# Fitting a helical minibinder to a WGR domain

An exposed β-sheet poses a mixed chemical problem: oily side chains lie beside amides and charges, and a partner must cover the former without stranding the latter away from water. Here the sheet belongs to a WGR domain-containing protein from a Rickettsiales endosymbiont of Trichoplax sp. H2.

Target sequence: MNIKNQLPAIESIKWKRYKFESENRYYVIILQQNLFHEWSIIKYYGGKFNKLGNMKIEICDSYEDAQNKIEKLQNKRKSRKYILKNTKKGKLGINFEKTNLFTGNMV

Starting 93-residue minibinder: MEEKEEKEEKKEERKRYEEVLKELIKMFKELQEMMKKEEEDEDEDDEELWERIMILMALLEVAYDEFDEENSPELKKLKEEVKEFIRKFRRRQ

A model of the two together, with the target as the first chain:
Amino acid sequence: MNIKNQLPAIESIKWKRYKFESENRYYVIILQQNLFHEWSIIKYYGGKFNKLGNMKIEICDSYEDAQNKIEKLQNKRKSRKYILKNTKKGKLGINFEKTNLFTGNMV
Amino acid sequence: MEEKEEKEEKKEERKRYEEVLKELIKMFKELQEMMKKEEEDEDEDDEELWERIMILMALLEVAYDEFDEENSPELKKLKEEVKEFIRKFRRRQ
């Protein structure tokens, strides 16, 4: 981790969440940056009647890499009979802009 | 040879670790407060709470991988506390 150098800016306007549902299951994809400003994809999924399921994390090389991976995940869900139910944009309940660990004039 | 520069780099890494830890603890405390409020209002936003729990776990996993295990006992402890919190949350559902 090369933290002594400049970190990429936090771009929370680009953060997204996709919620997919099939008859008996759900699948949520969250695109956001972590505390080290890395673009990441958080995936969690399970049965609809058990809200607690499994989670996996993938760190992406860039925003563009993350977008490509999300497109593949969306296509996979559609082929497995999931329907996109909800898309939300922007920051989701995390206050990254107030941490001084990742300095930037406009966080 | 350049002991002075190495000491300053380790000092900065410790500060970074402490700030990451502080932010994660803050997020966890906020989740605990949200869960207490949900106990009083049973139909409240379980979905939002679960999503924030998953985000916190994801951030914890990344932080845990970032810092050396030998030098991050507080992160290890926090990770276990969050896992137990999740087990309690699952049992309520």

Every structure and binding verdict here comes from computation, not experiment. Each step is compared with the reference, the best design so far, and its substitutions carry forward only where stated.

## The sheet face and the Phe36 loop

Problem 1. Would M54Q change predicted binding?

Solution. Yes, it becomes far weaker. In helix 2, the binder's Met54 rests against target Tyr44 and Met55; with glutamine, no reliable pose emerges. A polar amide probably suits this oily patch poorly.

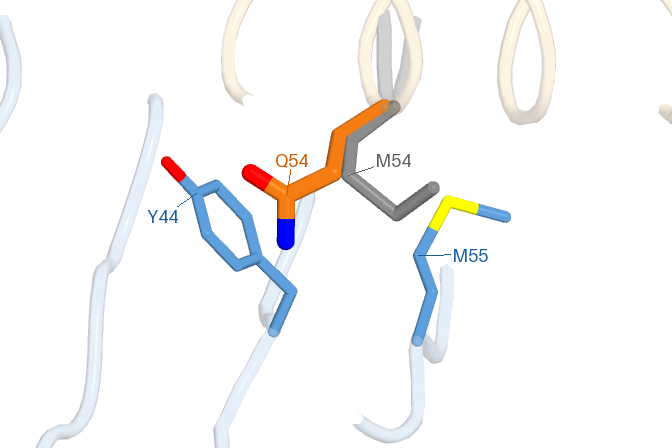
M54Q beside target Tyr44 and Met55, with the old side chain gray, the new orange and target residues blue. Throughout, dashed lines are the polar contacts of just the one model drawn; some don't hold up in repeat predictions, and the text doesn't count them.

Problem 2. Is F67G a gain-of-affinity substitution in the model?

Solution. No, predicted affinity drops sharply. The binder's loop residue Phe67 meets target Phe36, and the variant cannot be placed confidently. Glycine removes the ring and loosens the backbone; either could matter.

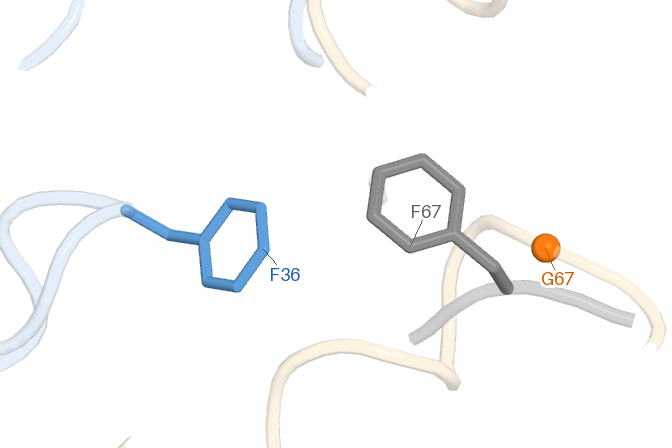
F67G overlaid on the reference pose, near target Phe36.

Problem 3. Do A58G and A63P make a weaker predicted binder?

Solution. Yes, much weaker. Binder Ala58 nestles among target Ile42, Met55 and Ile57, while Ala63 touches target Phe36. The variant has no dependable pose. Glycine and proline both tend to destabilize helices, so either may disrupt helix 2.

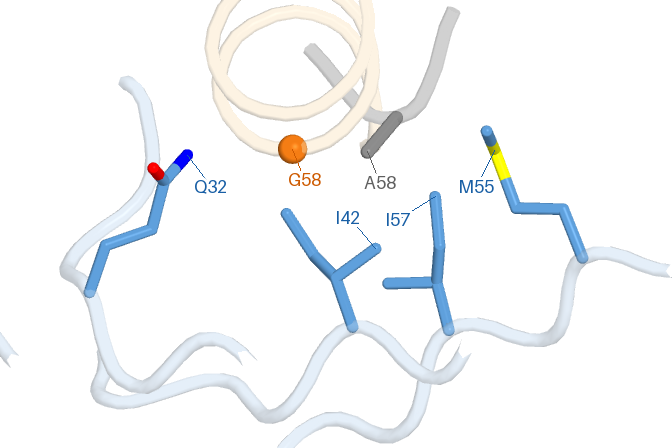
A58G with target Ile42, Met55 and Ile57.

## Charged and polar borders

Problem 4. If we make E47M, do we lose predicted affinity?

Solution. Yes, it falls steeply. Glu47 in the binder's helix 2 forms a salt bridge with target Lys19. Methionine keeps the contact but cannot pair charges, suggesting that the charge is what counts.

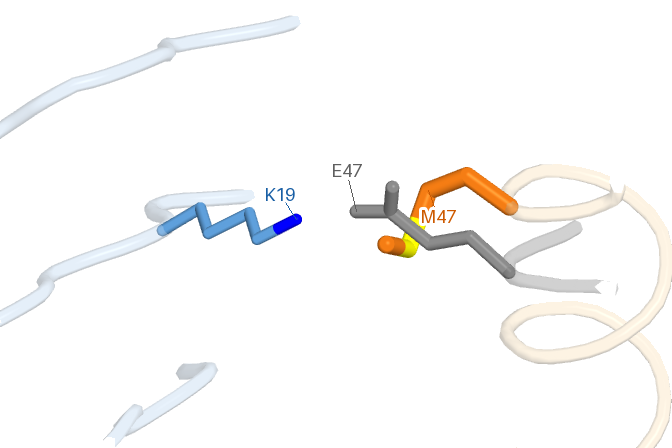
E47M beside target Lys19.

Problem 5. Would E19L with R52M bind any differently in the model?

Solution. Yes, far more weakly, by prediction. Binder Glu19 in helix 1 has no steady partner, and Arg52 in helix 2 only grazes target Gly93. These sparse contacts do not explain why the variant lacks a reliable pose.

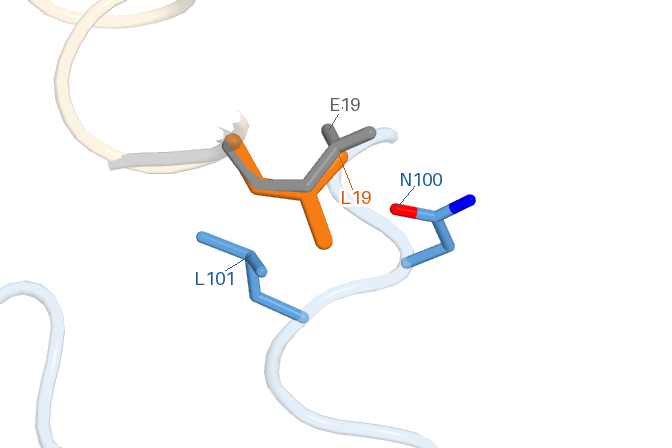
E19L overlaid on the reference pose, with target Asn100 and Leu101.

Problem 6. Do R16Y and R90W raise computed affinity?

Solution. No, they greatly reduce it. Binder Arg16 in helix 1 brushes target Met1, Ile3 and Phe36, and Arg90 in helix 3 leans on target Leu52. Trading both flexible cations for bulky rings leaves the pose uncertain, and neither can be blamed alone.

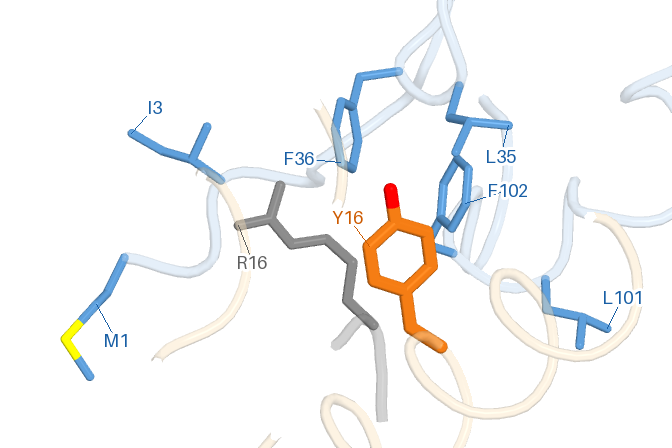
R16Y with target Met1, Ile3, Leu35 and Phe36.

Problem 7. Does L59K weaken predicted binding?

Solution. Yes, severely. Binder Leu59 in helix 2 lies against target Asn34, whereas the lysine variant finds no convincing placement. A long, positively charged side chain appears unwelcome here.

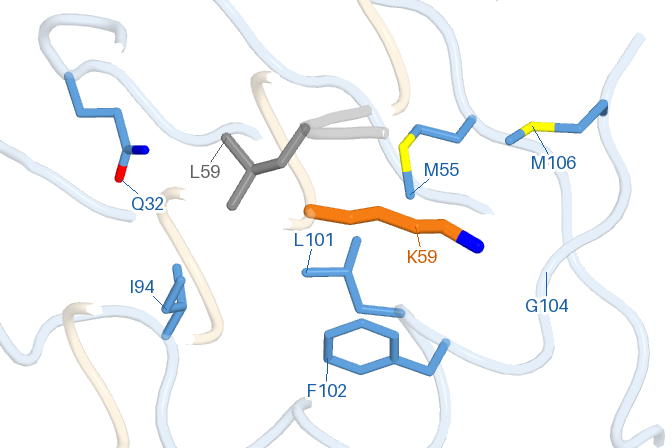
L59K with target Gln32, Met55, Ile94 and Phe102.

Problem 8. If we make R16A and A63F, does modelled affinity fall?

Solution. Yes, a long way. Binder position 16 loses its faint contacts. In a different pose, Phe63 only skims target Ile94 and Phe96, whereas alanine sits against Phe36. The ring may be too large for that space, though this step does not isolate it.

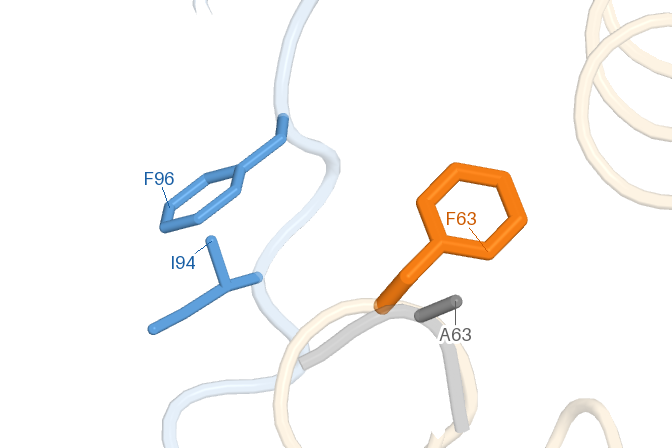
A63F near target Ile94 and Phe96, with the old binder overlaid on the new pose.

Problem 9. Would E51V with F89K alter predicted binding?

Solution. Yes, it becomes much weaker. At binder position 51 in helix 2, valine still touches target Arg17 but loses glutamate's salt bridge. F89K in helix 3 removes a glancing contact with target Leu52. The pose shifts, parting binder Met54 from target Met55 and binder Ala63 from target Phe36. A new bridge from binder Glu48 to Arg17 apparently cannot compensate.

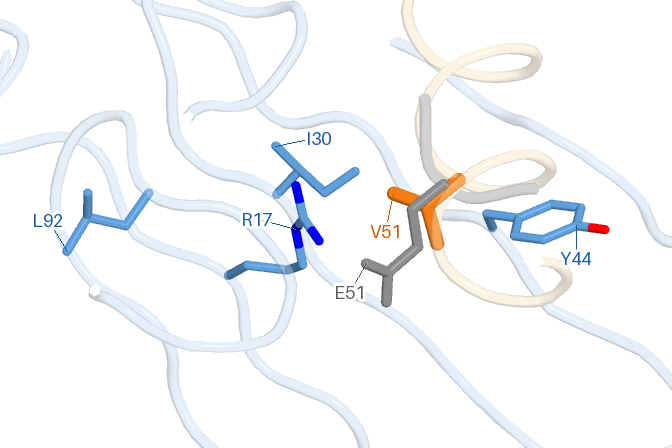
E51V with target Arg17, Ile30 and Tyr44.

## Around the target's Leu35 and Glu38

Problem 10. Is L59E a gain-of-affinity substitution in the model?

Solution. Yes, predicted affinity improves, and this becomes the reference. Binder Glu59 keeps leucine's contact with target Asn34, adds Leu35 and Phe96, and hydrogen-bonds to the Leu35 backbone. A carboxylate can accept a bond from a backbone NH, as leucine and lysine side chains cannot, which plausibly explains the preference. Elsewhere, binder Glu47 gains a bridge to target Arg17 and Glu51 reaches target Ile30, while Met57 draws back from target Met55.

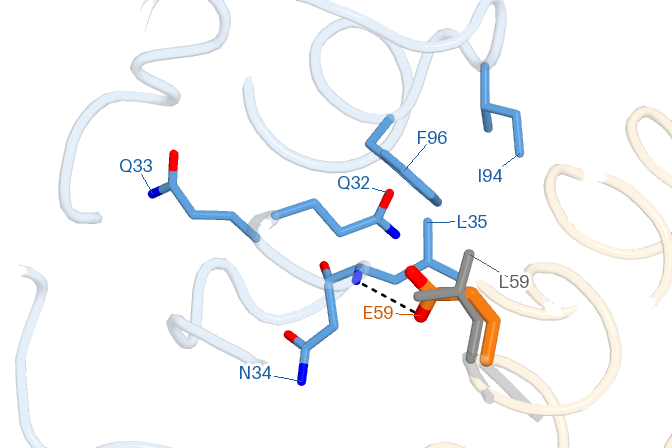
L59E with target Gln32, Asn34, Leu35 and Phe96.

Problem 11. Do K15E and E66R make a weaker predicted binder?

Solution. Stronger, in fact, by prediction, and both join the reference. Binder position 15 in helix 1 has no steady contact before or after. In helix 2, Arg66 retains glutamate's contact with target Phe36 and adds a salt bridge to target Glu38. That pairing is a plausible cause, but neither substitution is tested alone.

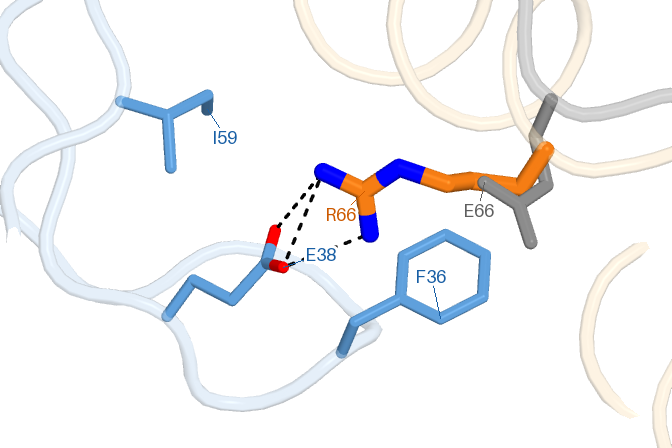
E66R with target Phe36, Glu38 and Ile59.

Problem 12. If we make R16I and R66D, do we lose predicted affinity?

Solution. Yes, a great deal. The pose shifts, and binder position 16 exchanges target Phe36, which arginine contacts in this reference, for Ile3. Binder Asp66 still touches Phe36 but puts negative charge beside target Glu38. Repulsion in place of a salt bridge probably hurts, and R16I may too.

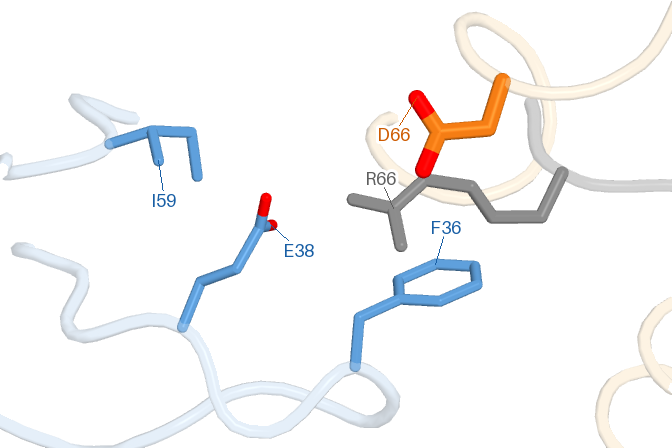
R66D with target Phe36, Glu38 and Ile59.

## Helix 1 and the flanks of helix 2

Problem 13. Would K22R with E23V change modelled binding?

Solution. No, it is essentially unchanged, and the reference stays. In helix 1, binder position 22 has no steady partner either way. Val23 keeps glutamate's contact with target Leu35 and adds Leu101 in a shifted pose, without evident benefit.

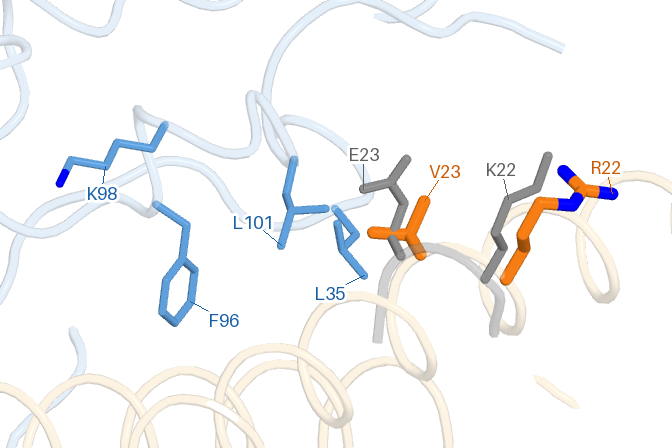
E23V and K22R with target Leu35, Phe96, Lys98 and Leu101.

Problem 14. Do M27A and V62Q raise predicted affinity?

Solution. No, they reduce it. In helix 2, binder Gln62 gives up valine's contact with target Phe36, instead hydrogen-bonding to Asn34 and touching Ile57. As the pose shifts, the binder's previously unengaged position 27 and Ile55 reach target Phe102, but its Trp50 loses a hydrogen bond to target Tyr26. The new contacts seem not to repay the losses.

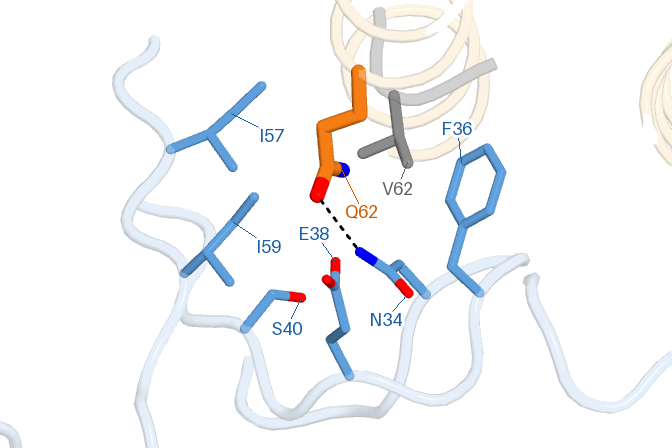
V62Q with target Asn34, Phe36 and Ile57.

Problem 15. Do E19V and M57A weaken computed binding?

Solution. No, it is about equivalent. Binder position 19 remains without a steady partner, and position 57 only brushes target Met55 as either residue. The pose shifts and binder Glu61 leaves target Ile57, suggesting that these contacts are peripheral.

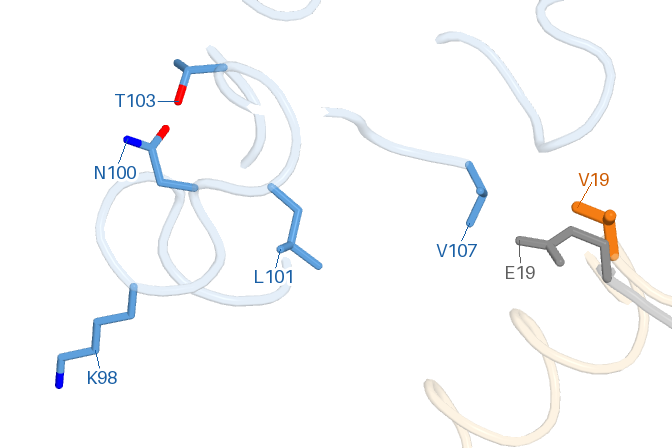
E19V with target Lys98, Asn100 and Leu101.

Problem 16. If we make E23V alone, do we lose predicted affinity?

Solution. No, it is kept. Glutamate and valine both lie against target Leu35, so this binder position probably needs only some carbon surface, with or without a charge.

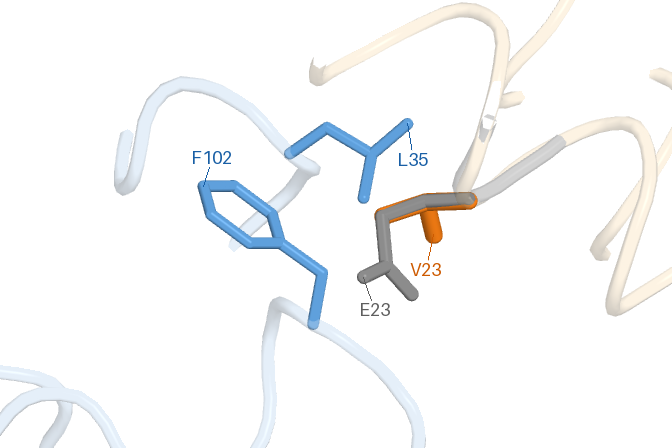
E23V near target Leu35 and Phe102, with the old binder overlaid on the new pose.

Problem 17. Would E51F with F67D alter predicted binding?

Solution. Yes, it weakens. Binder Phe51 touches target Arg17, Val28 and Ile30 but lacks glutamate's bridge to Arg17 and hydrogen bond to Tyr44. Binder Asp67 abandons target Phe36. In the shifted pose, binder Glu48 pairs with Arg17 and Ile55 meets target Gln32, yet binder Glu47, Trp50 and Met54 lose their links to target Lys19, Tyr26 and Met55, respectively. Either substitution could be responsible.

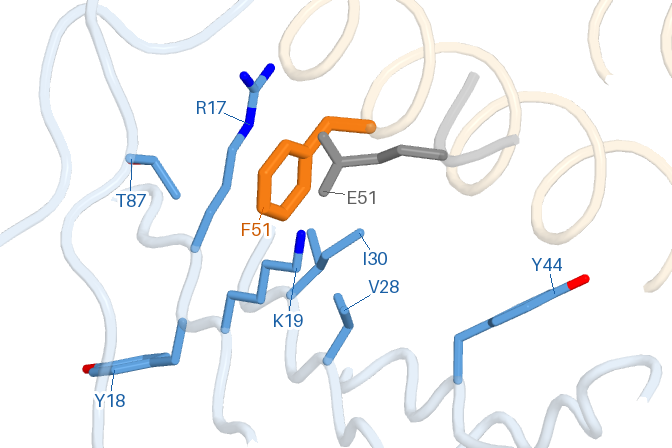
E51F with target Arg17, Val28, Ile30 and Tyr44.

## The whole interface

The best design overall comes from step 11 and carries K15E, L59E and E66R, with a confidently predicted interface.

Final sequence: MEEKEEKEEKKEERERYEEVLKELIKMFKELQEMMKKEEEDEDEDDEELWERIMILMAELEVAYDRFDEENSPELKKLKEEVKEFIRKFRRRQ

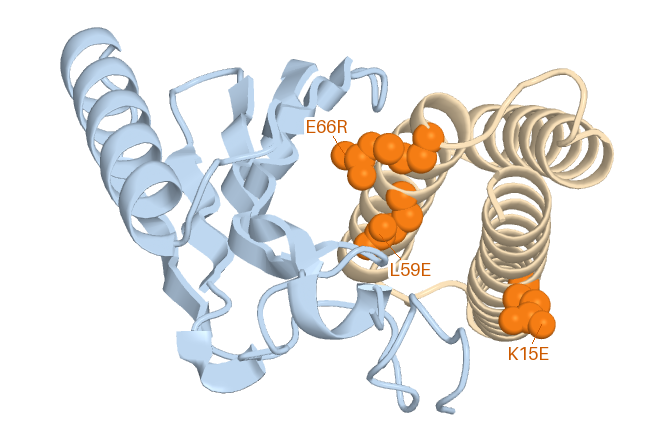
The final complex, target pale blue and binder pale orange, with the K15E, L59E and E66R side chains as orange spheres.

The predictions favor a binder whose helix 2 lays nonpolar Met54, and probably small Ala58, on the sheet, while Phe67 and Val62 gather around target Phe36. They favor acids at binder positions 47 and 51 facing target Arg17 and Lys19, glutamate at 59 for the target's Leu35 backbone, and arginine at 66 opposite target Glu38. Single substitutions support positions 47, 54, 59 and 67; the others rest on paired changes. Binder positions 22, 23 and 57 appear tolerant.

The same predictions argue against polar replacements at the central oily contacts, lysine at 59, an acid at 66, and helix breakers in helix 2. Bulk at 63 and replacing Arg16 also look risky, although neither is tested alone.